# Replacements in a minibinder against an Endozoicomonas TlpA protein

The target was a TlpA disulfide reductase family protein from Endozoicomonas.

Target sequence: MTDTQGKGVFLKDDKGRWTVINIWAQWCGPCREEIPELNALASDGKIRILGYDFDDSQGKELIKKARNMGIRFPVVTQSPMVLLETRDPQVLPATMIVNPKGKLIEVLYGPQTKESLEDSVRVLMNKVDENG

Starting binder sequence: SREKRELIERYVRMYSRDFEEFYKRMLAKLKGRGELNEEVAAEVYREAFRLYVAPMFALIRRKLQ

Predicted starting complex, target first:
């Protein structure tokens, strides 16, 4: 898939990072409140953070929405739900946790913090059988 | 207190609005895919309602601390 700048983005990560995919929408208040936490997590460089607009927006409109949300991590333009063969989120915000091999491991619903995501990833990393 | 009450009311309004918007947009997606009927709409409503309540109260509790 690609980000809003046309850069290729692969769910598998060469650097062995786990990936957090944030599903958001411009009308979602709790999504807006968690974005600073996700920005902080992204800036550490240890966990890859990607965003996707629940409303499936594209092009300049998507870029404007992401800017207005204060998002400072890459936003992808193809549905991660389609690529990972999973259902649409049942509520927003939704957080999809993907292992370094590109497999969806868990979906979390509701606002997250930097600490809650670090803890979730840490727990999942300790499960040595995550390469399914 | 007035500050605590005002905070609670603000988040209740925000989550009520978000719940309604999510429901409408999810139904629109399902309709566009030919997957919408009364049973599906009821399930979307029930699941979204259940899943919005706990996060709303968790966020309010965190902000009041």
């Amino acid at each position: 898939m690609t980000d809003t700048q046309g850069k290729g983005v692969f769910l598998k990560d060469d650097k062995g990072r786990w990936t957090v995919i944030n599903i958001w929408a411009q009308w979602c208040g709790p999504c807006r409140e968690e974005i600073p936490e996700l920005n902080a997590l992204a800036s550490d460089g240890k966990i890859r953070i990607l965003g996707y607009d629940f409303d499936d927006s594209q092009g300049k409109e998507l870029i404007k929405k992401a800017r207005n949300m204060g998002i400072r991590f890459p936003v992808v333009t193809q549905s991660p739900m389609v690529l990972l063969e999973t259902r649409d989120p049942q509520v927003l915000p939704a957080t999809m946790i993907v292992n370094p091999k590109g497999k969806l491991i868990e979906v979390l619903y509701g606002p997250q913090t930097k600490e809650s995501l670090e803890d979730s990833v840490r727990v999942l990393m300790n499960k040595v059988d995550e390469n399914g | 207190s007035r500050e605590k009450r005002e905070l609670i009311e603000r988040y209740v309004r925000m989550y009520s609005r978000d719940f309604e918007e999510f429901y409408k947009r999810m139904l629109a997606k399902l309709k566009g895919r030919g997957e919408l009927n009364e049973e599906v709409a009821a399930e979307v409503y029930r699941e979204a309602f259940r899943l919005y309540v706990a996060p709303m109260f968790a966020l309010i509790r965190r902000k009041l601390q």

All structures and changes in binding were predicted by computation, not measured in the laboratory.

(1) The first candidate introduced E21L/R25L into the starting binder, the initial baseline. Both original residues lay against target Trp27, and Arg25 also touched target Phe54 and formed a salt bridge with Asp55. The replacements made predicted binding far weaker. No reliable pose emerged, possibly in part because leucine cannot pair with an aspartate.

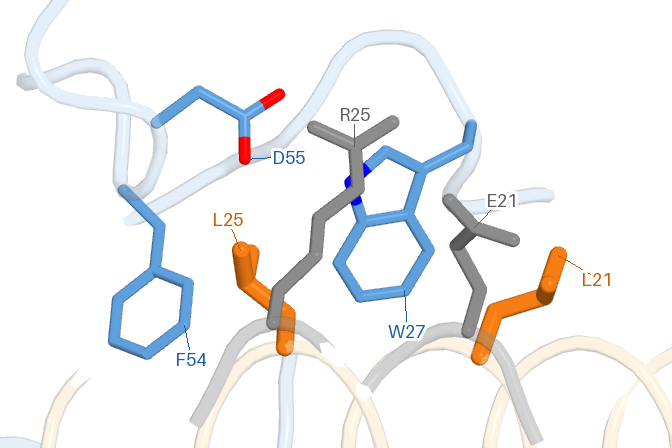
E21L/R25L near target Trp27, Phe54 and Asp55, with old side chains gray, new ones orange and target residues blue. Here and below, any dashes link polar atoms that lie close in one sampled model; the text goes by what most predictions agree on, which may be fewer bonds.

(2) M14V/R33H replaced Met14, which had no stable target contact, and Arg33, which paired with target Asp88. Against the baseline, the modelled hold was far looser. The binder could not be placed reliably. The shorter, mostly neutral histidine probably forfeited the salt bridge, although its effect was not isolated.

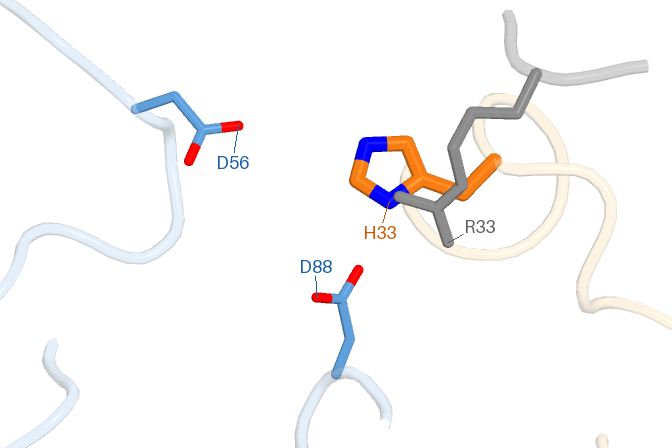
R33H near target Asp56 and Asp88.

(3) M26L/P55A altered Met26, which rested on target Phe54 and Asp88, and Pro55, which met target Gly110. This was a large predicted gain for binding and became the baseline. Leu26 kept the methionine's partners, while Ala55 made no lasting contact. Binder Tyr52 gained a hydrogen bond to the target Leu92 backbone, and binder Leu59 reached target Pro111. Removing a helical proline may have let the second helix settle, but neither replacement could be credited alone.

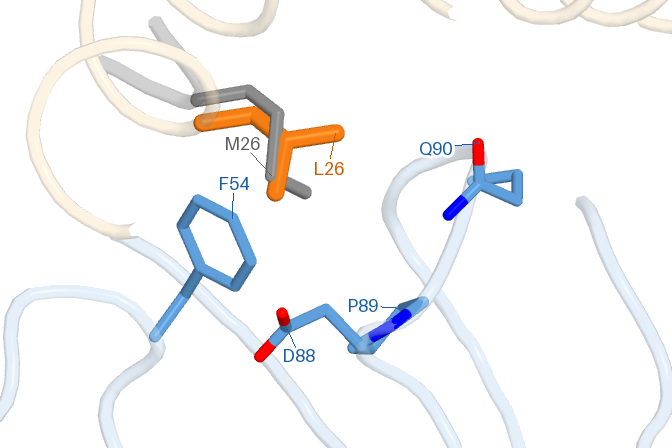
M26L among target Phe54, Asp88, Pro89 and Gln90.

(4) F22Y/K29M changed Phe22, nestled among target Trp27, Phe54 and Pro89 through Leu92, and Lys29, which touched target Phe54, hydrogen-bonded to its backbone and paired with Asp56. The pair made computed binding much weaker. In an altered pose, Tyr22 contacted target Trp27, Cys28 and Leu92, bonding to the Leu92 backbone, while Met29 merely leaned on Phe54. Both the added hydroxyl and the lost charge may have contributed.

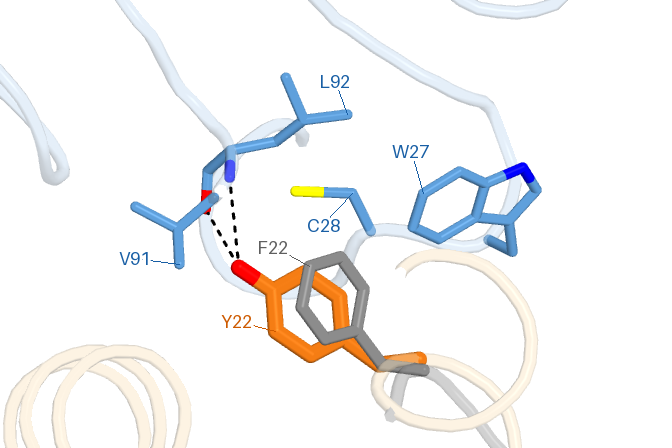
F22Y with target Trp27, Cys28, Val91 and Leu92, the old binder superimposed on the new pose.

(5) K29E reversed the charge of the lysine that engaged target Phe54 and Asp56. Relative to the baseline, the predicted grip was far looser. No dependable pose was found. Glutamate cannot donate the backbone hydrogen bond and was probably repelled by the target's nearby aspartates.

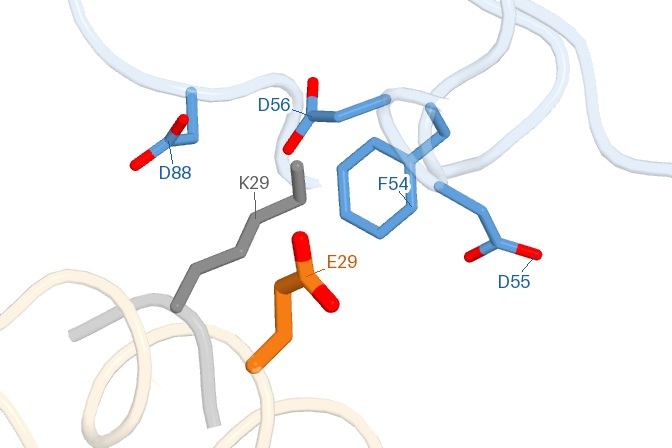
K29E laid onto the earlier pose, with target Phe54, Asp55, Asp56 and Asp88.

(6) A48S/A54L replaced Ala48, which grazed target Gln90, and Ala54, which had no stable partner. The model indicated a gain for binding, and both replacements were carried forward. Ser48 hydrogen-bonded to the backbone and side chain of Gln90, whereas Leu54 stayed off the interface. Either those bonds or an indirect effect of leucine could have helped.

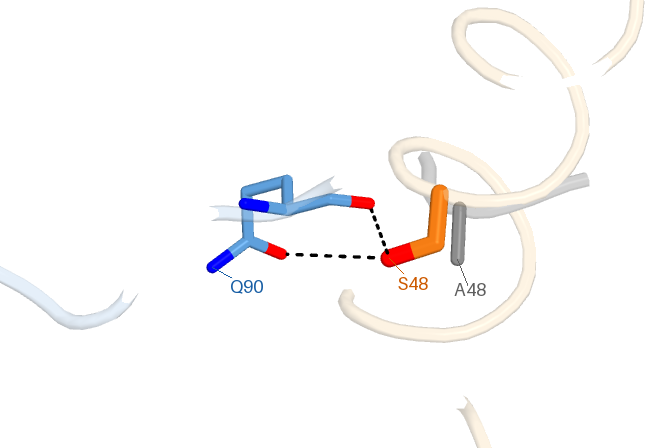
A48S beside target Gln90.

(7) R62T shortened a side chain that lay against target Thr113. It made predicted binding weaker. Thr62 had no persistent contact, and binder Leu59 lost target Pro111, suggesting that arginine's reach helped seat this end of the helix.

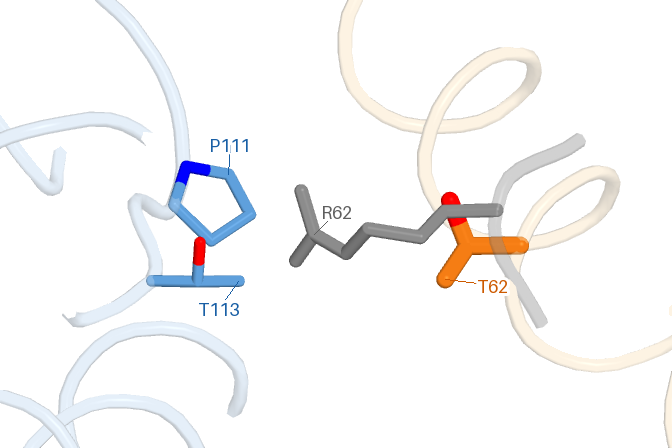
R62T near target Pro111 and Thr113.

(8) Y11W replaced a tyrosine that touched and hydrogen-bonded to target Glu33. The candidate's computed hold was looser than the baseline's. Trp11 made no stable contact, presumably because the bulkier ring could not reproduce the hydroxyl's bond to the carboxylate.

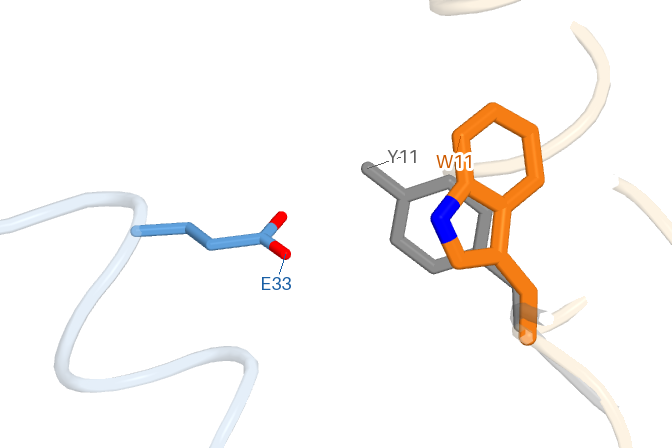
Y11W beside target Glu33.

(9) R25K/K29R exchanged two basic residues: Arg25, at target Trp27 and Asp55, and Lys29, at target Phe54 and Asp56. The exchange was a predicted loss for binding. Lys25 kept the arginine's contacts, but Arg29 paired with target Asp88 instead of Asp56. Binder Phe22 and Leu26 also lost target Pro89 and Phe54, respectively. Side-chain shape therefore seemed to matter alongside charge.

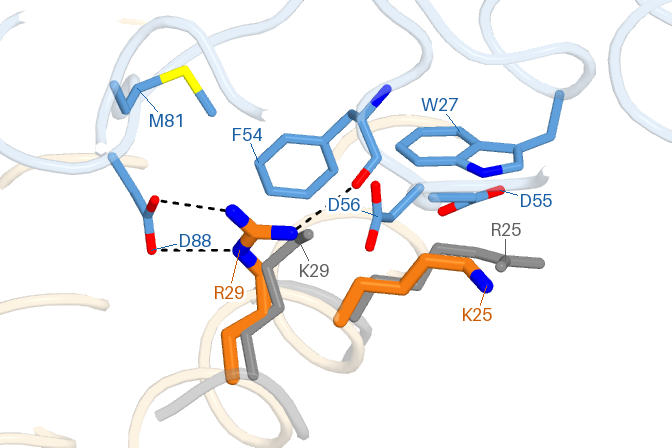
R25K/K29R with target Trp27, Phe54, Asp55, Asp56, Met81 and Asp88.

(10) E20P/S48A changed Glu20, which lacked a regular target partner, and Ser48, which hydrogen-bonded to target Gln90. Predicted binding was essentially no different, and the baseline was retained. Pro20 remained off the interface, Ala48 only brushed Gln90, and binder Arg25 shifted its packing from target Asp55 to Phe54. The serine's bonds appeared dispensable, unless proline offset their loss.

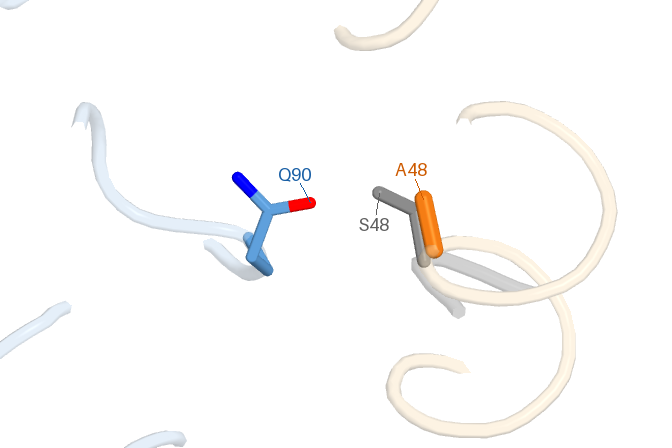
S48A beside target Gln90.

(11) R25H/L51K replaced Arg25, which met target Trp27 and paired with Asp55, and Leu51, which covered target Gln90, Val91 and Tyr109. Judged against the baseline, the modelled hold was far looser. His25 hydrogen-bonded to Trp27 and Asp55 and touched target Phe54, but formed no salt bridge. Lys51 kept the leucine's neighbors, while binder Glu47 lost Gln90. The missing ion pair and a charge on a largely nonpolar patch were both plausible causes.

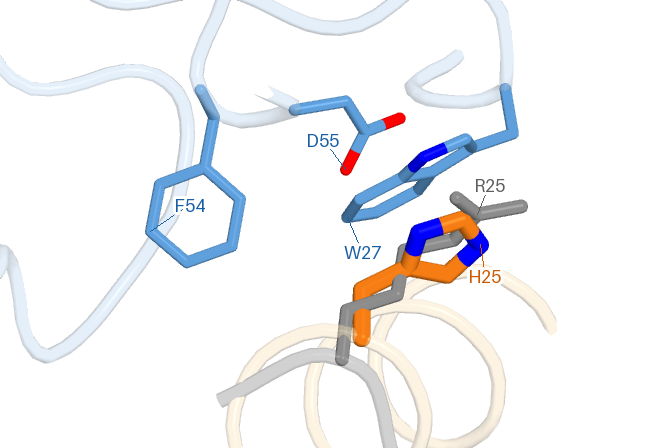
R25H with target Trp27, Phe54 and Asp55.

(12) L59I altered the branching of a residue resting on target Pro111. In the prediction it was about neutral for binding, and it was not adopted. Ile59 also rested on Pro111, suggesting that this contact did not demand an exact shape.

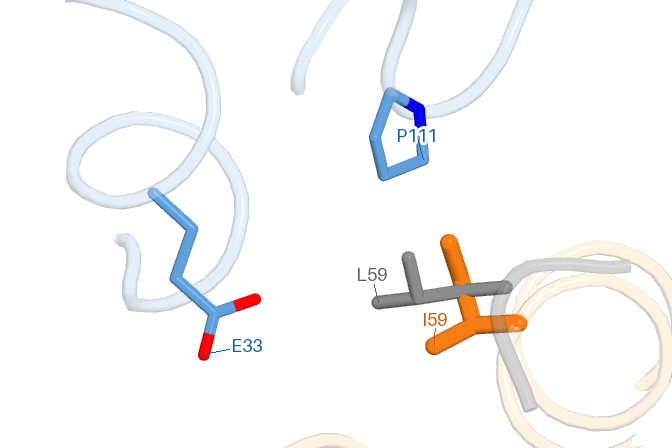
L59I near target Glu33 and Pro111.

(13) Y52L removed a tyrosine that lay on target Val91 and hydrogen-bonded to the Leu92 backbone. It weakened predicted binding. Leu52 only skimmed Val91, so the ring's reach, its hydroxyl or both probably mattered.

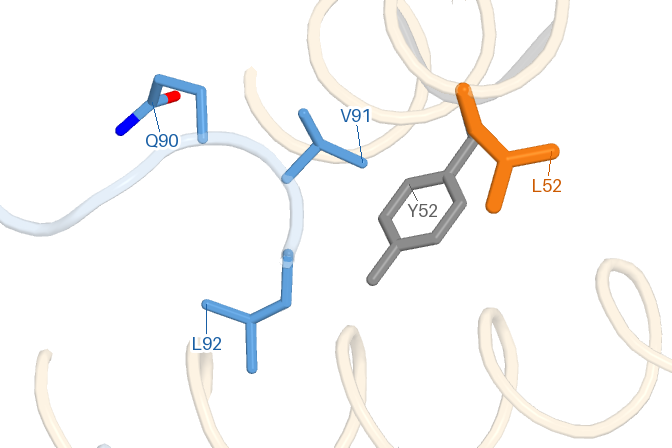
Y52L with target Gln90, Val91 and Leu92.

(14) E20P/L54A changed two residues without stable target contacts. The expected hold was neither noticeably firmer nor looser, and the baseline stood. Neither new residue engaged the target, although binder Arg25 lost its packing against target Asp55. Like Ser48, Leu54 seemed individually dispensable, leaving the source of their joint gain unresolved.

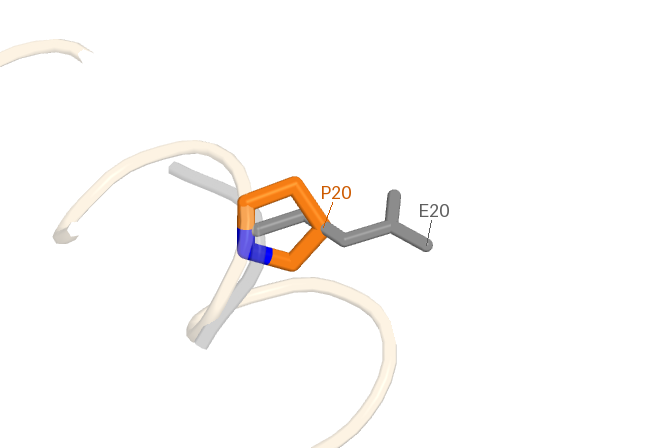
E20P, with no target residue near enough to draw.

(15) M14I/R62S replaced Met14, which by now lay over target Gly29 and Pro30, and Arg62, which touched target Thr113. The computed result was a loss for binding. Ile14 just grazed Pro30, and Ser62 had no lasting contact. Binder Tyr11 and Asp18 also lost target Glu33 and Cys28, respectively. Given R62T, shortening residue 62 probably contributed.

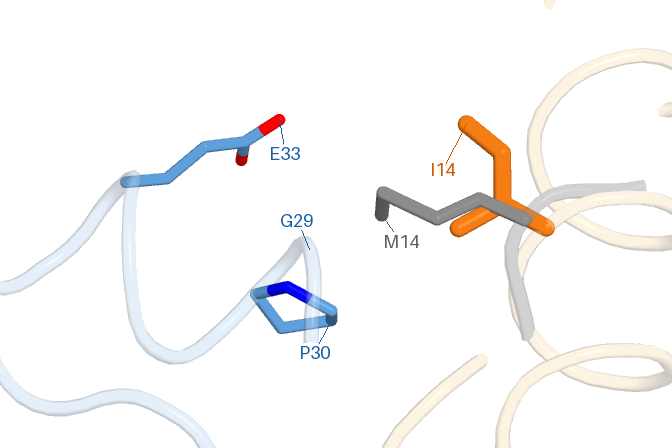
M14I near target Gly29, Pro30 and Glu33.

(16) L59D put an acidic residue in place of the leucine on target Pro111. It made predicted binding stronger and entered the baseline. Asp59 still touched Pro111 but sat near the like charge of target Glu33, while binder Tyr11 and Phe22 lost packing against target Glu33 and Pro89, respectively. These contacts did not explain the gain.

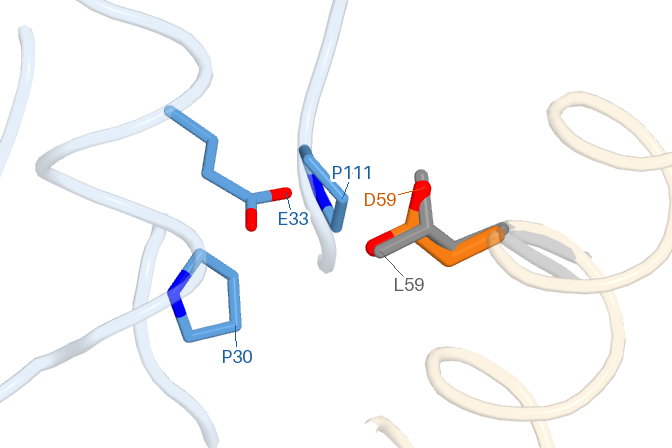
L59D with target Pro30, Glu33 and Pro111.

(17) F22W/S48H enlarged Phe22, surrounded by target Trp27, Phe54, Gln90, Val91 and Leu92, and Ser48, bonded to the Gln90 backbone. Compared with the baseline, the predicted grip was looser. Trp22 hydrogen-bonded to the target Pro89 backbone but lost Val91 and Leu92, while His48 bonded to the Gln90 side chain. Binder Arg10, Leu26 and Glu47 lost target Glu33, Phe54 and Gln90, respectively. The added bulk may have disturbed the fit.

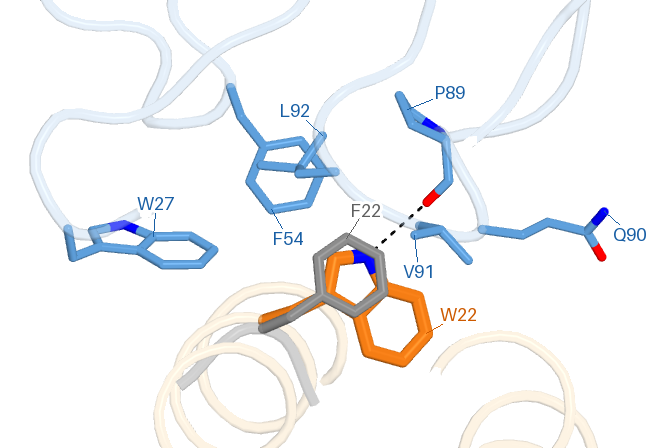
F22W among target Trp27, Phe54 and Pro89 through Leu92.

(18) Y15K/F22P replaced Tyr15, which lay on target Pro30, and Phe22, in its largely hydrophobic pocket. The prediction was a large loss for binding. No reliable pose remained. Proline probably left the pocket empty and distorted the first helix, although losing the Tyr15 ring may also have mattered.

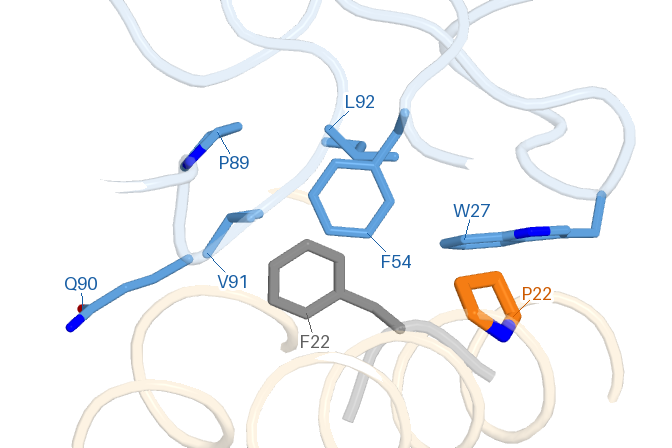
F22P with target Trp27, Phe54 and Pro89 through Leu92.

The best design was candidate 16, which carried M26L/A48S/A54L/P55A/L59D and was predicted to bind far better than the starting binder.

Final binder sequence: SREKRELIERYVRMYSRDFEEFYKRLLAKLKGRGELNEEVAAEVYRESFRLYVLAMFADIRRKLQ

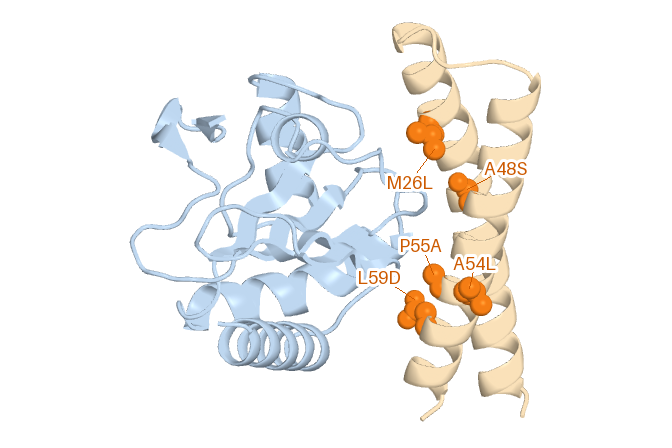
The final complex, with the target pale blue, the binder pale orange and side chains differing from the start as orange spheres.

Overall, the predictions favored a hydrophobic center with precisely placed polar groups around it. Binder Phe22 sat among target Trp27, Phe54, Val91 and Leu92, flanked by binder Leu26 and Leu51. Binder Arg25, Lys29 and Arg33 matched target Asp55, Asp56 and Asp88, respectively. Tyrosines were preferred at binder positions 11 and 52, bonding to target Glu33 and the Leu92 backbone, as was a long arginine at 62. Alanine at 55 was favored together with Leu26, and Ser48 together with Leu54. Position 59 accepted leucine or isoleucine but did best with aspartate, for unclear reasons. The predictions argued against an acid at 29, removing either hydrogen-bonding tyrosine and shortening Arg62. Replacing Phe22, Arg25, Arg33 or Leu51 also fared poorly, although those positions were tested only in paired replacements.